Scientist: The target is immunity protein 30 of a polymorphic toxin system from Micromonospora pisi: MVITSFRHIVTRVGEALEAQFPGVNYEEIEPDLRSLVAVVTGHPRHTADFEEEFISLLQSDNPGKTEILQYSMHLLRWPSVRAATENLLLVSDDPRAARTFERILEAFEPDWEDRDLFADFRS

The starting antibody Fv, numbered sequentially along each chain, is: VH: QVQLVQSGGGVVQPRRSLRLSCAASGFTSSKSVTHWVRQAPGKGLEWVAVIFDSGNKKYYADSVKGRFTVSRDNSKNTLYLQMNSLRAEDTSVYYCARYDVDISVPRAKPTASMTWGQGTLVTVSS VL: QPVLTQPPSASGSPGQRVTISCSGSSSKIGRLIVNWYQQLPGTAPKLLIYSHSNRPSGVPDRFSGSKSGTSASLAISGLQSEDEAVYYCAAFDYSIDYSQVFGGGTKLTVL

A model of the two together, with the target as the first chain:
């Protein structure tokens, strides 16, 4: 049930980003990103399941992959997801995939290039 | 059983060339990169280069840029380090070292392992 | 290129805990991916810790790694005579050019 809710939100963010061109702003998806993190933090007994979902997302083609992982990991900072992203980066032959992993890893730091795109993280 | 077997070392004069080989066997499907790392006698480790599985993505230490080239022959599962314009300071044991990330279980955390060749001594002396 | 600084030596008695530090330039180690290597005398190096704190299969849990914003550390608990080796930290800076750098190594002596 909670995993179904998680996946539904992930799909909805991906669809919103794919449907909008040009000029998608983060304010449109940020309510769903908040809801995603609230589902995760509200169900700590399912943390291992959510780790699997985030790791699966890293390896997917979901259009919202970068934004979902940046927002979620800036707040959650899970070592498991960080290590998975680092390992994928270190062996990534595809420049586009490598850049995606780099952008996700930057969000684990307090200050990072894309931070101000998210209203919730603006200072 | 996974293995890296190195060959091609020896004694050469300065400004000459040498090619090292690193033959891989026993590896299964995984994401990987292979590094060249060297160690001068009595000294620490120095990273030299990396080559990714496609053979198109390669990076070099500043100390060897323009002189050394990495390449791979996928039909032989063999990597090469071409060393040109050799200098006395290139004298080292050269290791190839393969970093593997296991992604075979898509939802599981990727895990890493590393396989080292036995090392090949290169001596550059006049 | 970042410079990684390690103490040149460390020592401990059997059963003790030893910590080996690895410091980068004053503020940058927090963005680096840090690995640790063990080199026993006369052998090739061995990966001991990857991505700051993860152990490959076959590495005992008495080896642990950590990172703070300014440094990384390798800890060895329950020190044993076979732990006598040179230990290297290495860092990968994904923000620049995928290059790596090794620290100078720390020679661990078991007393």
């Amino acid at each position: 049930m909670v995993i179904t809710s998680f996946r539904h939100i992930v799909t909805r963010v991906g669809e919103a980003l794919e449907a909008q061109f040009p000029g998608v702003n983060y304010e449109e998806i940020e309510p769903d990103l908040r809801s995603l993190v609230a589902v995760v933090t509200g169900h700590p007994r399912h943390t291992a399941d959510f780790e699997e979902e985030f790791i699966s997302l890293l390896q997917s083609d979901n259009p919202g992959k970068t934004e979902i992982l940046q927002y979620s990991m800036h707040l959650l900072r899970w070592p498991s997801v960080r290590a998975a992203t680092e390992n994928l980066l270190l062996v990534s032959d595809d420049p586009r995939a490598a850049r995606t992993f780099e952008r996700i890893l930057e969000a684990f730091e307090p200050d990072w290039e894309d931070r101000d795109l998210f209203a919730d993280f603006r200072s | 059983q996974v293995q890296l077997v190195q060959s091609g070392g020896g004694v050469v004069q300065p400004r000459r060339s040498l090619r090292l080989s690193c033959a891989a066997s026993g590896f299964t499907s995984s994401k990987s990169v292979t590094h060249w790392v060297r160690q001068a006698p009595g000294k620490g480790l120095e990273w030299v280069a990396v080559i990714f599985d496609s053979g198109n993505k390669k990076y070099y230490a500043d100390s060897v840029k323009g002189r050394f080239t990495v390449s791979r022959d996928n039909s032989k599962n063999t990597l090469y380090l071409q060393m040109n314009s050799l200098r006395a300071e290139d004298t080292s044991v050269y290791y190839c070292a393969r970093y593997d990330v296991d992604i075979s279980v898509p939802r599981a955390k990727p895990t890493a392992s590393m396989t080292w060749g036995q090392g090949t001594l290169v001596t550059v002396s006049s | 290129q970042p410079v990684l600084t390690q103490p040149p030596s460390a020592s401990g008695s059997p059963g003790q805990r030893v910590t080996i530090s690895c410091s980068g330039s004053s503020s940058k180690i927090g963005r680096l991916i840090v690995n640790w290597y063990q080199q026993l005398p006369g052998t090739a190096p061995k990966l001991l810790i990857y991505s700051h704190s993860n152990r490959p299969s076959g590495v005992p849990d008495r080896f642990s790694g950590s990172k703070s914003g300014t440094s990384a550390s390798l800890a060895i608990s329950g020190l044993q005579s076979e732990d006598e080796a040179v230990y290297y930290c290495a860092a990968f800076d994904y923000s620049i050019d995928y290059s790596q750098v090794f620290g100078g190594g720390t020679k661990l002596t078991v007393l």

Where do they meet?

Colleague: Mainly along the target helix bearing Glu86, Asn87, Leu89, Leu90 and Val91, and the loop at Ser92 and Asp93. Structures and binding effects here are computed, not measured.

Scientist: Is binding gained or reduced with heavy A108P plus light Y94R and D97Y?

Colleague: Neither; it's predicted to be about unchanged. In CDR-L3, Tyr97 reaches target Leu89, Leu90, Ser92 and Ala98, where aspartate made no steady contact. But light Arg94 gives up tyrosine's contact with target Glu102 and approaches the like-charged Arg82. CDR-H3 position 108 still only grazes the target. Gains and losses may cancel.

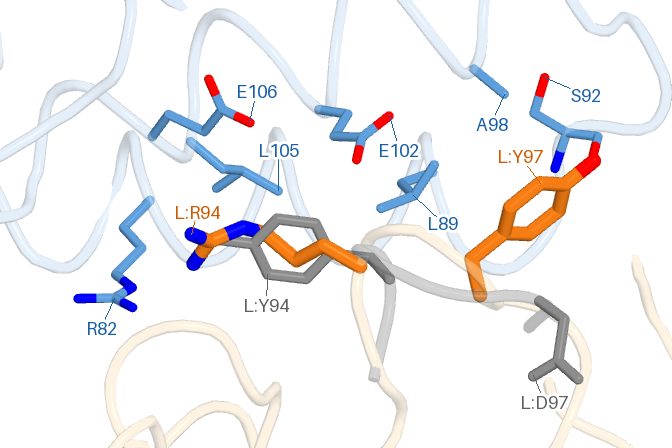
Light Y94R and D97Y near target Arg82, Leu89 and Ser92, with old side chains gray, new ones orange and target residues blue. Dashes in these pictures mark polar contacts in a single prediction; the text follows the consensus of the predictions, so the two can differ.

Scientist: What is the impact of heavy A108P alone?

Colleague: Predicted binding strength decreases sharply, with no reliable pose. Alanine only brushed target Ile55, so contacts don't explain it. Proline restricts the backbone, perhaps unhelpfully in this version of the loop.

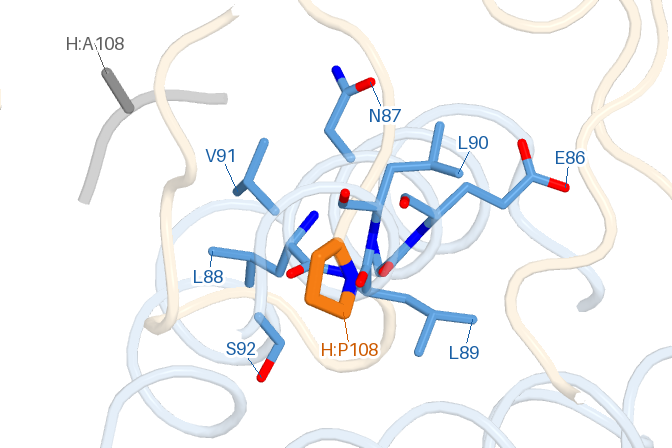
Heavy A108P laid onto the earlier pose, with target Thr85 through Ser92.

Scientist: How does heavy A108P with light I29S and F92H alter the interaction?

Colleague: The modelled interaction is diminished. Light position 29, in CDR-L1, makes no steady contact either way, and CDR-L3 His92 rests on target Leu90 as phenylalanine did. Heavy Pro108 grazes target Glu51 and Glu52, while heavy Tyr99 loses Leu90. No single mutation can be blamed.

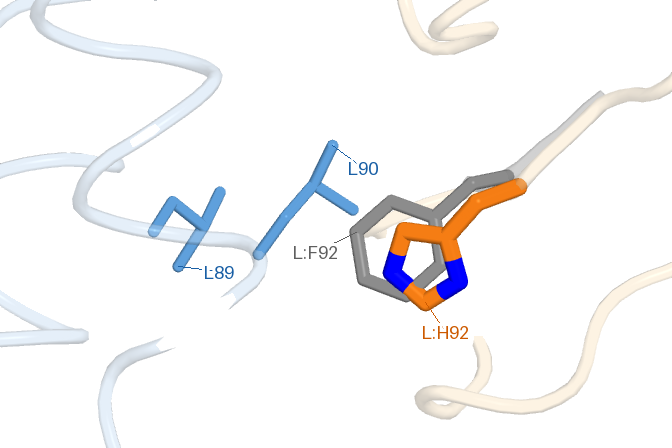
Light F92H with target Leu89 and Leu90.

Scientist: What happens when the binder carries light G30R?

Colleague: Predicted binding deteriorates badly, and the pose becomes uncertain. This CDR-L1 glycine lies just within reach of target Arg82 and Glu109. Arginine may be too bulky there, or repelled by Arg82.

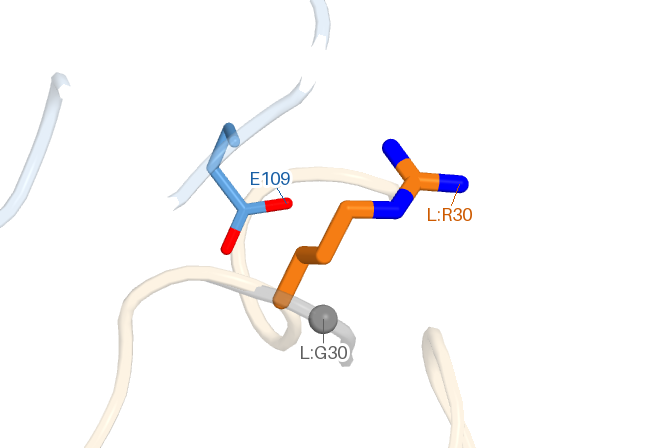
Light G30R laid onto the earlier pose, with target Glu109.

Scientist: Up, down or flat for heavy P110V with light F92H and D97Y?

Colleague: Far up, in the prediction, so this becomes the template. CDR-H3 Val110 keeps proline's packing on target Ala84 but loses its backbone hydrogen bond to Asn87. Light His92 stays on target Leu90. Light Tyr97 newly covers Leu89, Leu90 and Ala98 and hydrogen-bonds to the Ser92 backbone. That suits a hydrophobic patch with a polar edge, though this mutant can't apportion credit.

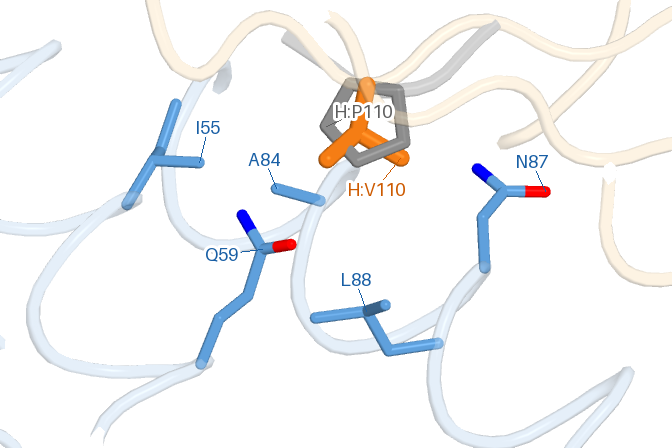
Heavy P110V with target Ala84, Asn87 and Leu88.

Scientist: Is binding gained or reduced with light G30D?

Colleague: Neither; predicted binding barely moves, and the template keeps glycine. Aspartate retains this position's backbone hydrogen bond to target Arg82 and adds contact with Glu109, whose like charge may offset any benefit.

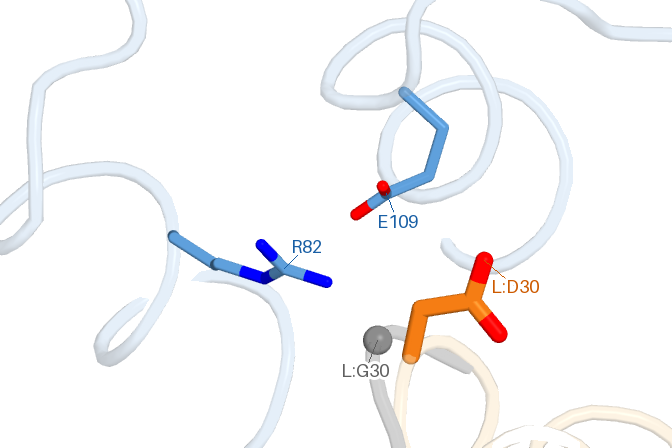
Light G30D with target Arg82 and Glu109.

Scientist: What is the impact of light N54F?

Colleague: Predicted binding strength increases, and the template takes it. This CDR-L2 asparagine scarcely reached target Ala83; phenylalanine lies against both Pro79 and Ala83. The ring probably helps by burying their nonpolar surfaces.

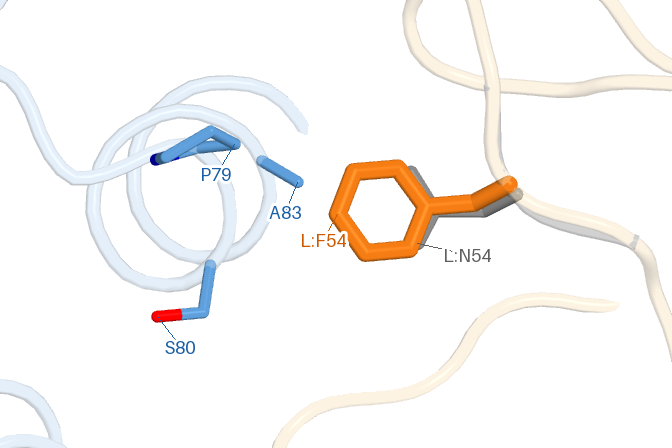
Light N54F with target Pro79, Ser80 and Ala83.

Scientist: How does light Y94A alter the interaction?

Colleague: It leaves the modelled interaction essentially unaltered, so tyrosine stays. In this template, tyrosine hydrogen-bonds to target Arg82 and Glu86 and leans on Leu105, whereas alanine only skims the surface. Those contacts apparently add little.

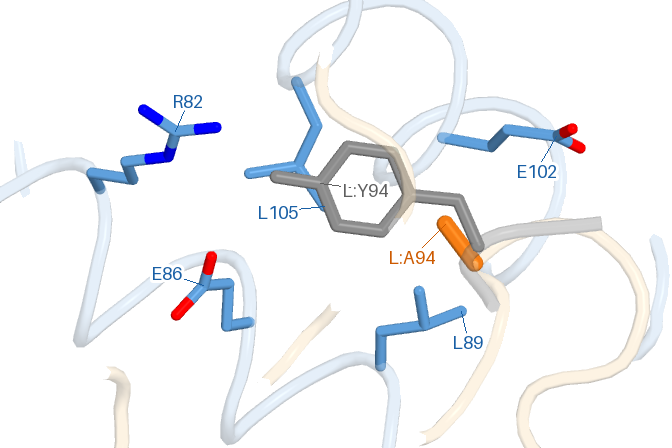
Light Y94A with target Arg82, Glu86 and Leu105.

Scientist: What happens with light I33P, S51G and Y97I?

Colleague: Predicted binding deteriorates severely, with no dependable pose. CDR-L1 Ile33 packed against target Glu86 and Leu90, CDR-L2 Ser51 hydrogen-bonded to Glu86 and Asn87, and light Tyr97 covered the leucine patch. The replacements remove both hydroxyls and may distort the loops, but their effects can't be separated.

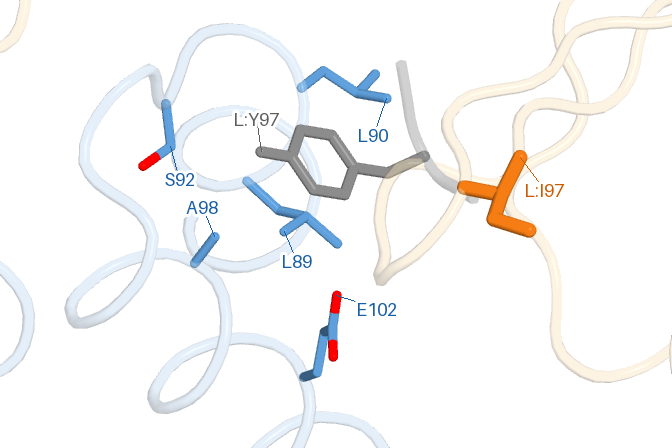
Light Y97I laid onto the earlier pose, with target Leu89, Leu90, Ser92 and Ala98.

Scientist: Up, down or flat for light Y94F?

Colleague: Predicted flat, and the template stands. Phenylalanine lacks tyrosine's hydrogen bonds and sits against target Leu105 and Glu106. As with alanine, the hydroxyl seems dispensable.

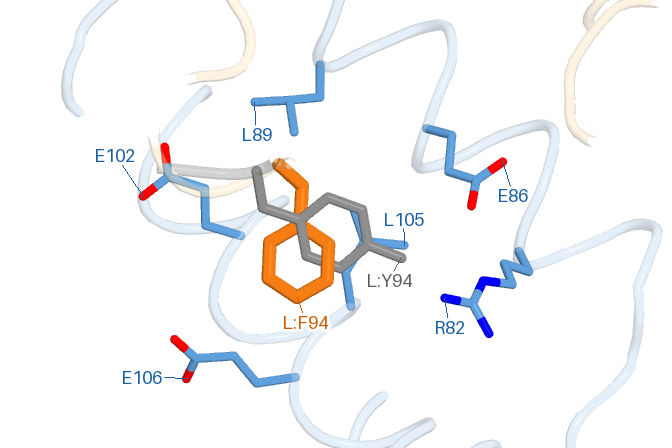
Light Y94F with target Arg82, Glu86, Leu105 and Glu106.

Scientist: Is binding gained or reduced with heavy A108P on this template?

Colleague: Gained, by prediction, and it is carried forward. Alanine here touched target Ser56; proline settles against Glu52 and Ile55. The same mutation hurt the starting design, so its value depends on context. Perhaps replacing heavy Pro110 lets the loop accommodate it, though the light chain has changed too.

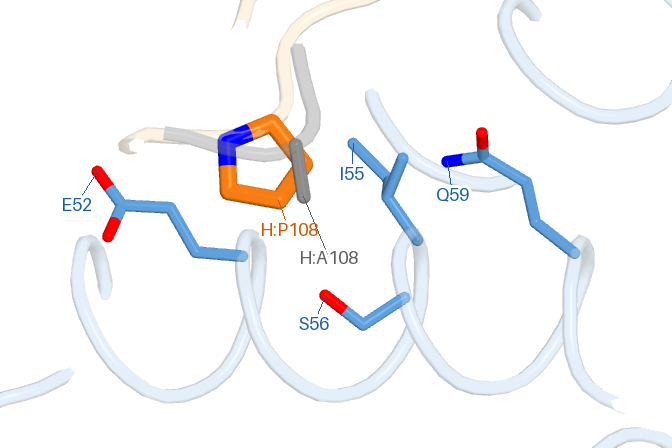
Heavy A108P with target Glu52, Ile55 and Ser56.

Scientist: What is the impact of heavy S32G, V33M and Y99W?

Colleague: Predicted binding strength decreases greatly. In CDR-H1, position 32 still grazes target Val91, while Met33 moves from valine's contact with Val91 to Leu90. CDR-H3 Tyr99 hydrogen-bonded to target Asn87 and packed on Leu90, but tryptophan holds no steady contact. That loss is a plausible cause, though it isn't isolated.

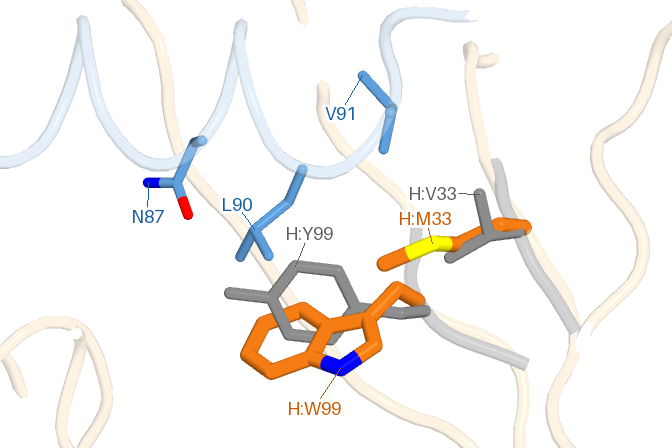
Heavy Y99W and V33M with target Asn87, Leu90 and Val91.

Scientist: How does reverting with light Y97D alter the interaction?

Colleague: The modelled interaction is diminished, so tyrosine stays. Aspartate loses the packing on target Leu89, Leu90 and Ala98 and the bond to Ser92. This isolates a contribution from light Tyr97: a short, charged side chain seems unable to cover that patch.

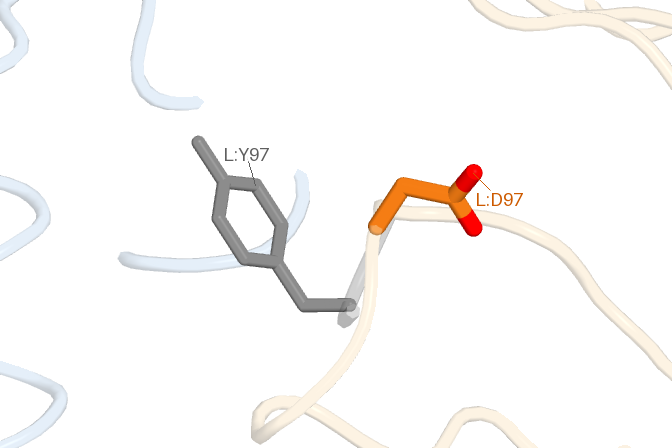
Light Y97D, with the old binder laid onto the new pose and no target residue close enough to draw.

Scientist: What happens with heavy F52Y and P108S plus light Y97K?

Colleague: Predicted binding deteriorates. CDR-H2 Tyr52 keeps phenylalanine's packing on target Val91, Ser92 and Asp93 and adds a hydrogen bond to the Leu90 backbone. But heavy Ser108 only brushes target Glu52 and Ile55, and light Lys97 loses tyrosine's contacts. These losses could mask any benefit from the new bond.

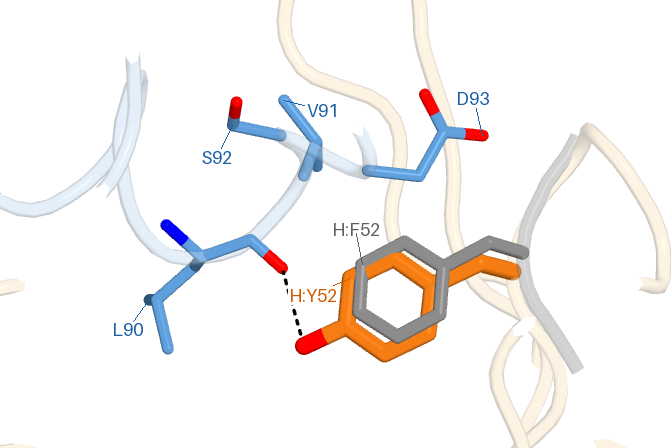
Heavy F52Y with target Leu90, Val91, Ser92 and Asp93.

Scientist: Which design is best overall?

Colleague: The template with heavy A108P and P110V and light N54F, F92H and D97Y. It is predicted to bind far better than the start, with a confidently modelled interface: VH: QVQLVQSGGGVVQPRRSLRLSCAASGFTSSKSVTHWVRQAPGKGLEWVAVIFDSGNKKYYADSVKGRFTVSRDNSKNTLYLQMNSLRAEDTSVYYCARYDVDISVPRPKVTASMTWGQGTLVTVSS VL: QPVLTQPPSASGSPGQRVTISCSGSSSKIGRLIVNWYQQLPGTAPKLLIYSHSFRPSGVPDRFSGSKSGTSASLAISGLQSEDEAVYYCAAHDYSIYYSQVFGGGTKLTVL

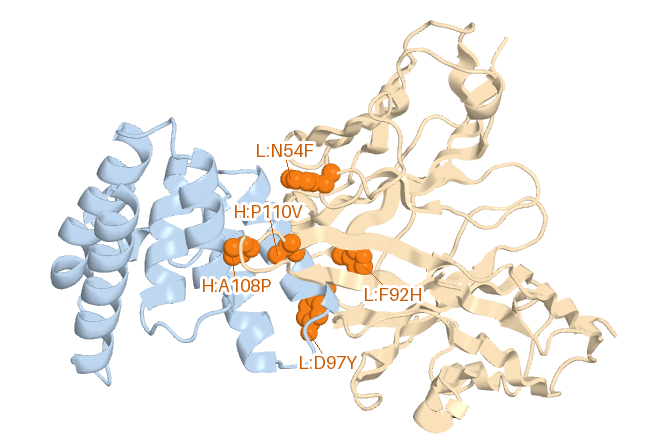
The final complex, target pale blue and binder pale orange, with side chains that differ from the start as orange spheres.

Scientist: So what does this target want?

Colleague: The predictions favor covering its nonpolar surfaces with rings: light Tyr97 on target Leu89, Leu90 and Ala98, light Phe54 on Pro79 and Ala83, and heavy Pro108 on Ile55, the last in the background containing heavy Val110. They retain a core of nonpolar heavy Val33 and Phe52 on target Val91, light Ile33 on Leu90, and hydroxyls from heavy Tyr99, light Ser51 and heavy Ser54 bonding to Asn87, Glu86 and Asp93, though none was tested singly. Light position 94 tolerates alanine or phenylalanine. The predictions disfavor arginine at light 30, aspartate and probably lysine at light 97, and replacing several core residues at once.